Our target is a hemerythrin-like domain-containing protein from Methylococcaceae. The site is a helical surface, where charged and polar side chains surround a few aromatic and aliphatic ones.

Here is the target: MSLITWTEQLEVGVTEIDQQHQKLVQLINGLHNHMLAGDANEIMAKVLSRVIEYTGFHFSTEEQFMQQYNYPNAEKHLKEHKDLVDIAVNLQHKLESGNTHITMETMHFLQDWLQHHILGSDKELAHYLNSQGLH

And here is the starting design, a 66-residue minibinder with two helices and a trailing loop: RLRALRLQRKFEPNRRNVLAVLKRKAAESPGTEWREYYEAMTALFDRVAARFEEEPDFFLTPGDDQ

Backbone model:
Amino acid sequence: MSLITWTEQLEVGVTEIDQQHQKLVQLINGLHNHMLAGDANEIMAKVLSRVIEYTGFHFSTEEQFMQQYNYPNAEKHLKEHKDLVDIAVNLQHKLESGNTHITMETMHFLQDWLQHHILGSDKELAHYLNSQGLH
Amino acid sequence: RLRALRLQRKFEPNRRNVLAVLKRKAAESPGTEWREYYEAMTALFDRVAARFEEEPDFFLTPGDDQ
């Protein structure tokens, strides 16, 4: 069973964002599968880098939209992005140094964070973008 | 390989616009944690570009567990 099950309830209403969310869910589920397989920290760090790099790409897309359309609530949304990026980069650093490992607690945090971000802040952004003509 | 090309095609049209925004935001945020954030985001975005050119299967899933 996948850690995060994609359903229509996760769709926010902007095609490019929804496609990127689907890919990000796939990458996080992949990280979970490697963790369950007991893979070594070197492999786990590489798989985590897939998640982090795609997350940066995805957040950059949303932030470009927020700038292009003058999104009024950008500051709150950006804070959520920064908080996750800080956590993920720190986790990668520790994983590469052998100072930690990916656990089920790690995976539940990523699952909860992503689902709450999508269903909250990303839906709010998407509703605004829809009002501006972007779908 | 076709899946990787699809991801790259969505990336290429927006690349210049996204980089311009990130660099402008970094320049607008001197001496703050936000400058560091936008510089990190620029580095991540550039790494994604390199992945698409050098390692096109890097972001592929659900075959990763093979």

Every structure and binding outcome here is a computer prediction, not a measurement. Each round makes substitutions in the binder and is compared with the best design so far, our baseline. The residues they contact belong to the target.

We begin with Arg47 to Trp and Asp65 to Leu, which are predicted to weaken binding. Arg47, on the second helix, forms a salt bridge with the target's Glu53. Tryptophan has no charge to offer and lies against Ile52 as the pose shifts. Position 65 makes no steady contact either way, so the lost bridge is the likelier cause.

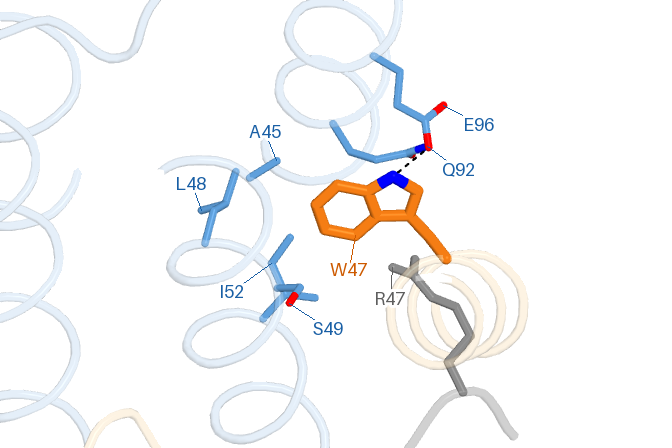
Arg47 to Trp near the target's Ser49, Ile52 and Gln92, with the old binder laid onto the new pose, the old side chain gray, the new one orange and target residues blue. Throughout, dashed lines are the polar contacts of just the one model drawn; the discussion ignores those that don't recur across predictions.

Round two takes Trp34 to Glu, Leu44 to Lys and Arg51 to Tyr, and predicted affinity is far lower. No reliable pose emerges. In the baseline, Trp34 rests on the target's Leu78 and Lys82, Leu44 covers Ile52, Glu53 and Gly56, and Arg51 pairs with Glu53. Putting charges in place of two hydrophobic contacts is plausibly costly.

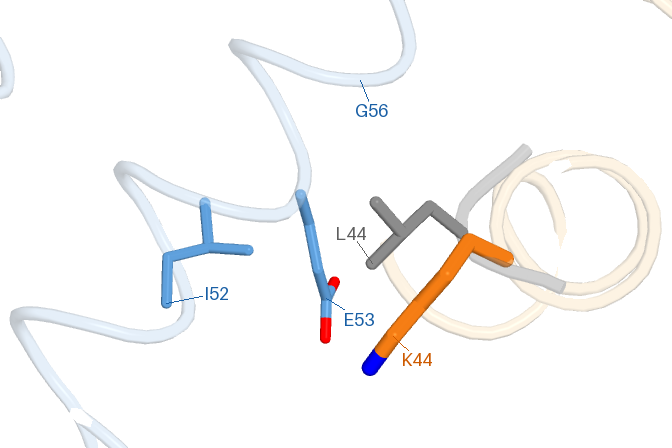
Leu44 to Lys, laid onto the earlier pose beside the target's Ile52, Glu53 and Gly56.

Next, Lys25 to Arg and Tyr37 to Asn come out far ahead in the prediction. The pose shifts, and position 25, on the first helix, leaves the target's Gln67 for a salt bridge with Glu75. Asn37 gives up tyrosine's hydrogen bond to Glu63 and bonds to the backbone of Leu78. The smaller side chain may let the helices settle differently, though the credit cannot be divided. Both substitutions enter the baseline.

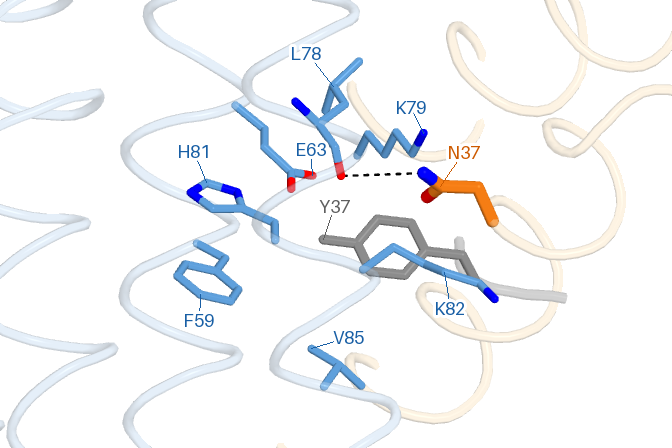
Tyr37 to Asn among the target's Glu63, Leu78, His81 and Lys82.

With Val48 to Leu, Phe58 to Gln and Thr61 to Val, predicted binding is much weaker. Phe58, in the loop, lies against the target's Leu27, Arg50 and Tyr54, and its backbone bonds to Lys23. Polar glutamine only grazes this patch. Leu48 also loses touch with Gly56, while Val61 gains contact with Gln19.

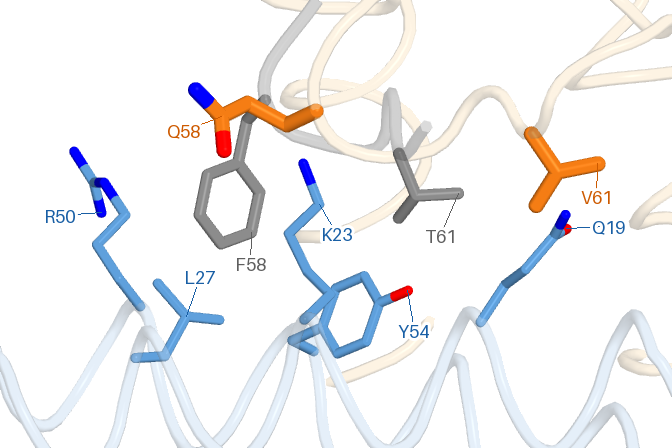
Phe58 to Gln and Thr61 to Val, with the target's Gln19, Lys23, Leu27, Arg50 and Tyr54.

Round five, Asn14 to Gln, Arg47 to Gln and Phe58 to Met, comes out behind in the prediction. Gln14 hydrogen-bonds to the target's Ser60. Gln47, however, offers Glu53 only a neutral hydrogen bond and drops arginine's bonds to Ser49 and Gln92. Met58 loses Leu27 and Lys23, so either position could be responsible.

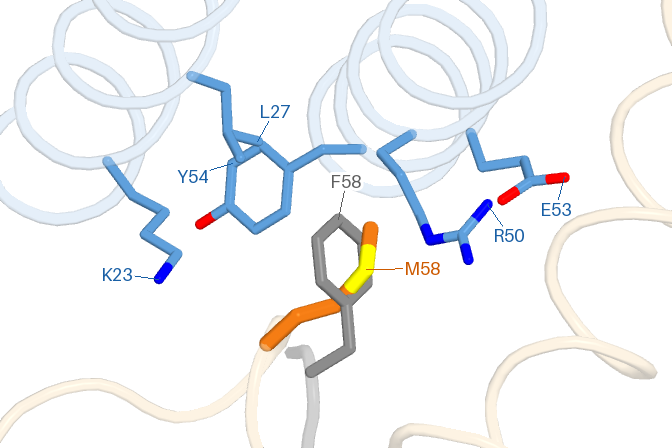
Phe58 to Met beside the target's Lys23, Leu27, Arg50 and Tyr54.

Now take Glu33 to Gln, Phe58 to Leu and Thr61 to Val. Predicted affinity is about the same, and the baseline stays. Gln33 loosens its contact with the target's Lys79, and Val61 meets Gln19 and Lys23. Leu58 keeps Leu27, Arg50 and the backbone bond to Lys23, suggesting that this patch can do without an aromatic ring.

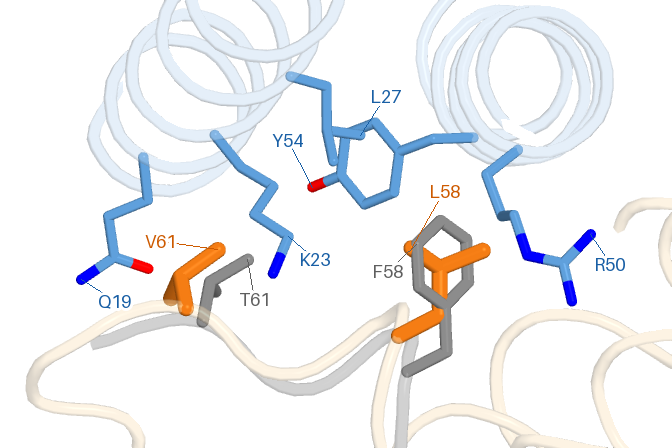
Phe58 to Leu and Thr61 to Val near the target's Gln19, Lys23, Leu27 and Arg50.

Ala40 to Gln and Phe45 to Leu leave predicted binding essentially unchanged. Gln40 trades alanine's contact with the target's Lys82 for Val85 and a hydrogen bond to Asp86, while Leu45 sits on Ser60 as phenylalanine does. An added hydrogen bond need not bring a net gain, and the pair is set aside.

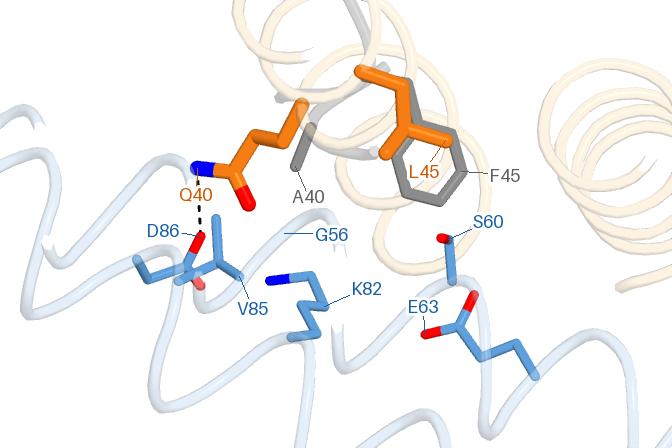
Ala40 to Gln and Phe45 to Leu, with the target's Ser60, Lys82, Val85 and Asp86.

Round eight combines Val21 to Gly, Ala40 to Gln and Gly63 to Gln, and is predicted to strengthen binding. Gln40 again reaches the target's Val85 and Asp86, this time keeping Lys82. Gln63 gives a previously unengaged loop position contact with Gln19 and a hydrogen bond to Gln22. Gly21 withdraws from Gln67, perhaps making room for the binder's Asn17 to form a backbone hydrogen bond there. All three are carried forward.

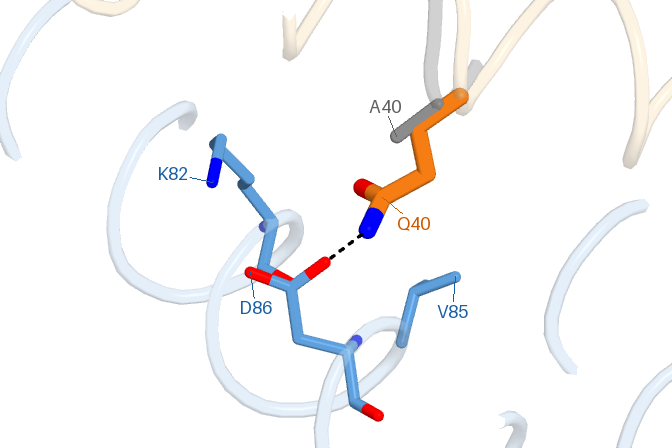
Ala40 to Gln beside the target's Lys82, Val85 and Asp86.

After Arg25 to Asp, Arg51 to Lys and Leu60 to Gly, predicted affinity is much lower. Asp25 loses the target's Glu75 and Leu78, as we might expect of a short acid facing another acid. Gly60 loses the backbone bond to Lys23. Lys51 preserves its salt bridge with Glu53, although the binder's Arg47 loses its own.

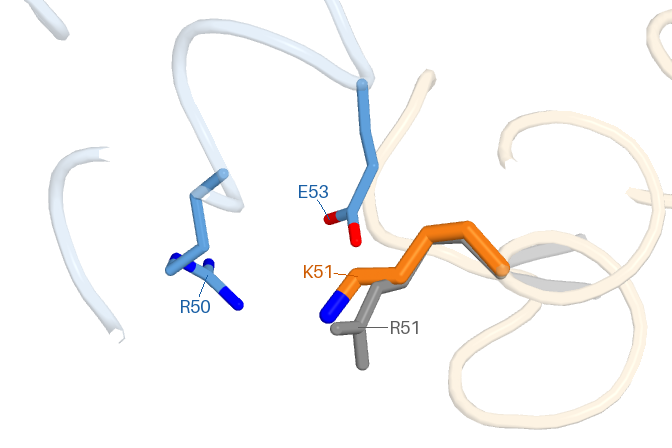
Arg51 to Lys, with the target's Arg50 and Glu53.

Gln40 to Asn, Phe45 to Arg and Arg47 to Glu fall far behind in the prediction, with no dependable pose to inspect. We can infer that Glu47 would repel the target's Glu53, that Arg45 would bring a charge into close packing at Ser60, and that Asn40 might fall short of Asp86.

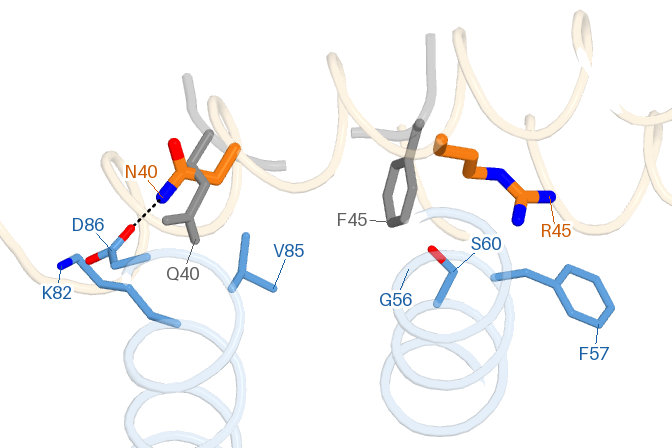
Gln40 to Asn and Phe45 to Arg, with the target's Phe57, Ser60, Val85 and Asp86.

In round eleven, Leu22 to Val and Arg47 to Met are predicted to weaken binding greatly. The shorter Val22 no longer reaches the target's Leu78. Met47 lies along Ile52 and Glu53, but cannot replace arginine's salt bridge or its hydrogen bonds to Ser49 and Gln92.

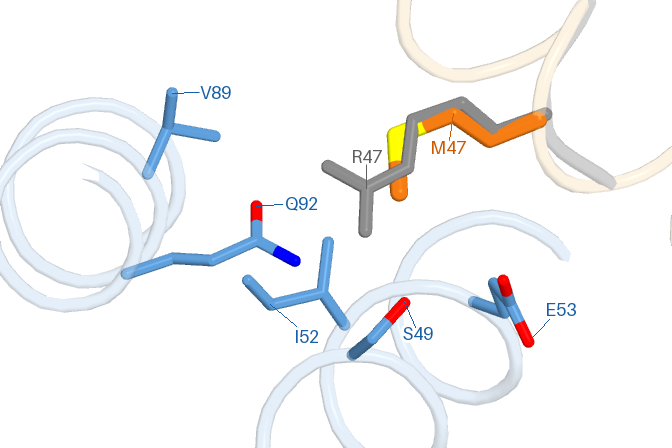
Arg47 to Met among the target's Ser49, Ile52, Glu53 and Gln92.

Asn37 to Ile, Gln40 to Ile and Leu60 to Trp come out level in the prediction, so we keep the baseline. The isoleucines cover the target's Leu78, Lys82 and Val85. That hydrophobic contact may offset the lost bonds to Asp86 and Lys23, and the loss of the binder's Arg25 bridge to Glu75.

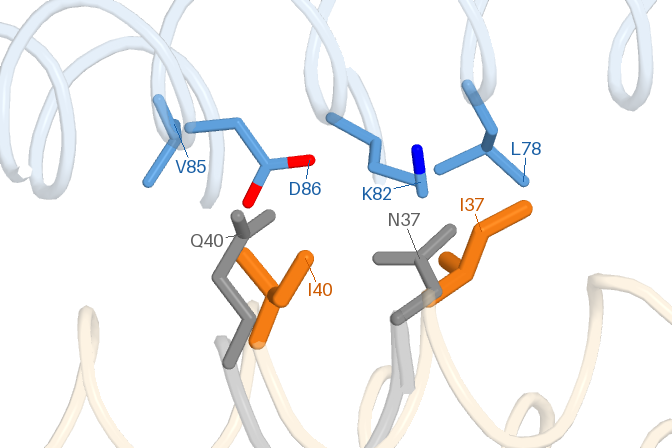
Gln40 to Ile and Asn37 to Ile, with the target's Leu78, Lys82, Val85 and Asp86.

For Gly21 to Phe, Val48 to Ile and Leu60 to Ala, predicted binding is far weaker. Ile48 and Ala60 keep their predecessors' contacts. Phe21 reaches the target's Leu78, while the binder's Leu22 loses that residue and its Val18 loses Gln64. The bulky ring may crowd the first helix, but the contacts hardly explain so large a drop.

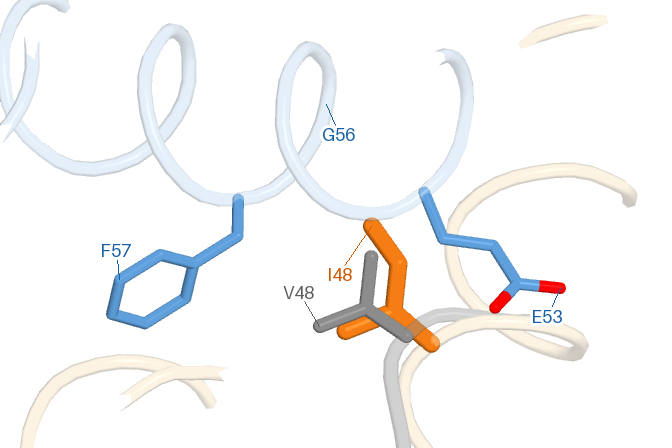
Val48 to Ile against the target's Glu53, Gly56 and Phe57.

Round fourteen brings Leu7 to His and Glu33 to Ile, with little change in predicted affinity. His7 rests on the target's Phe57 just as leucine does. Ile33 meets Glu75 and Lys82, where glutamate only brushes Lys82, but some first-helix contacts slip. Neither substitution is kept.

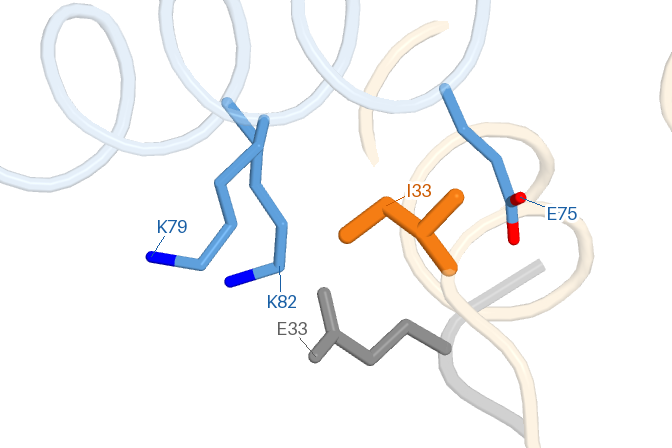
Glu33 to Ile near the target's Glu75, Lys79 and Lys82, with the old binder laid onto the new pose.

At the same positions, Leu7 to Gly and Glu33 to Tyr also leave predicted binding about where it is. Gly7 nearly lets go of the target's Phe57, and Tyr33 lies along Lys79 and Lys82. Both positions appear tolerant, and the baseline stands.

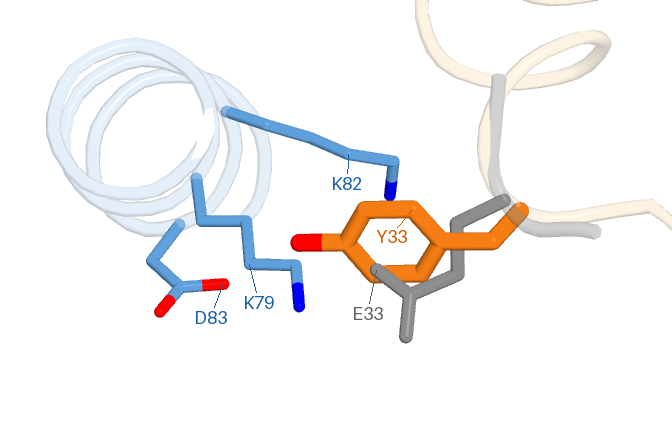
Glu33 to Tyr beside the target's Lys79, Lys82 and Asp83.

With Arg1 to Ser, Phe45 to Leu and Phe58 to Tyr, predicted affinity is higher. Position 1 has no steady contact before or after. Leu45 adds the target's Gly56 to its contact with Ser60. Tyr58 keeps phenylalanine's contacts and gains a hydrogen bond to the backbone of Arg50. Either gain could contribute, and all three substitutions join the baseline.

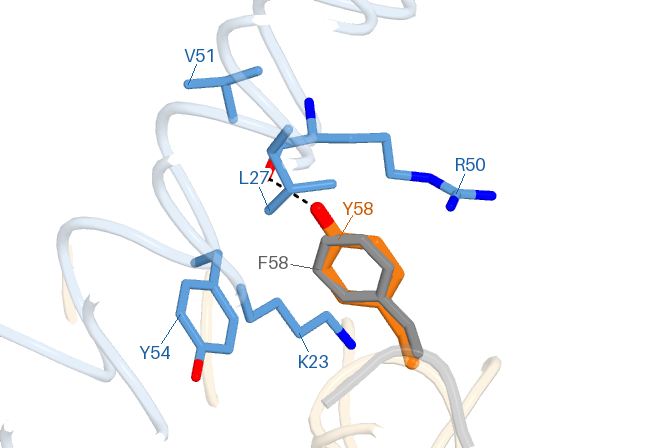
Phe58 to Tyr among the target's Lys23, Leu27, Arg50 and Tyr54.

Then Arg51 to Thr and Tyr58 to Phe make no clear difference to predicted binding, and are not kept. Thr51 swaps the salt bridge with the target's Glu53 for a hydrogen bond, and removes a positive charge from beside Arg50. Phe58 gives up the extra bond to Arg50's backbone. These effects may cancel, so we cannot call the tyrosine hydroxyl essential.

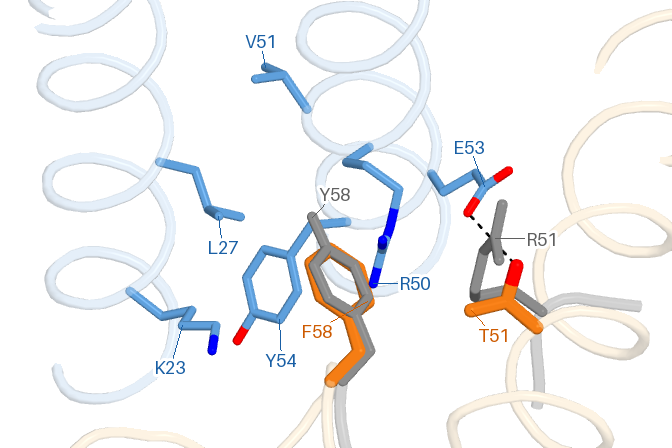
Tyr58 to Phe and Arg51 to Thr, with the target's Leu27, Arg50, Glu53 and Tyr54.

The best design overall comes from round sixteen, and is predicted to bind far more strongly than the start, with a confidently modelled interface: SLRALRLQRKFEPNRRNVLAGLKRRAAESPGTEWRENYEQMTALLDRVAARFEEEPDYFLTPQDDQ

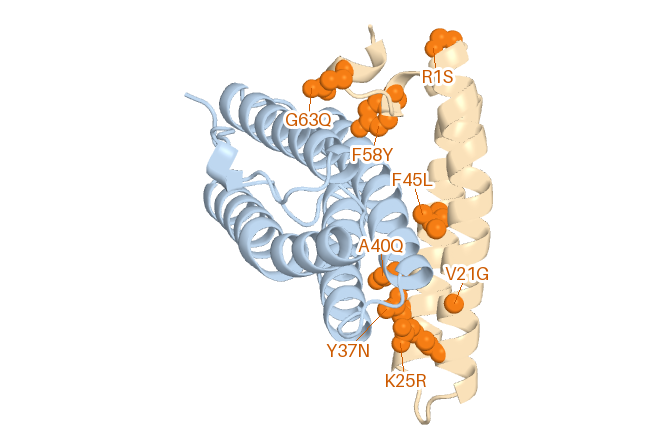
The whole final complex, with the target pale blue, the binder pale orange and side chains that differ from the start as orange spheres.

So what does this target want? Bearing in mind that substitutions always come in groups, the predictions favor arginine at binder position 47, facing the target's Glu53, Ser49 and Gln92, since every variant replacing it falls behind. They favor arginine at 25, near Glu75 and Leu78, and a ring or leucine at 58, covering Leu27 and Arg50 while its backbone bonds to Lys23.

Along the binder's helices, they favor hydrophobic side chains: Leu22 and Trp34 on the target's Leu78, and Leu44, Leu45 and Val48 around Gly56. Position 37 does well with asparagine or isoleucine, and the best design has glutamines at 40 and 63, reaching the target's Asp86 and Gln19. Binder positions 7 and 33 leave room for choice.

The predictions disfavor acids facing the target's Glu53 or Glu75, charges in the binder's hydrophobic face, glutamine at 58 and, less certainly, added bulk at 21 or 48.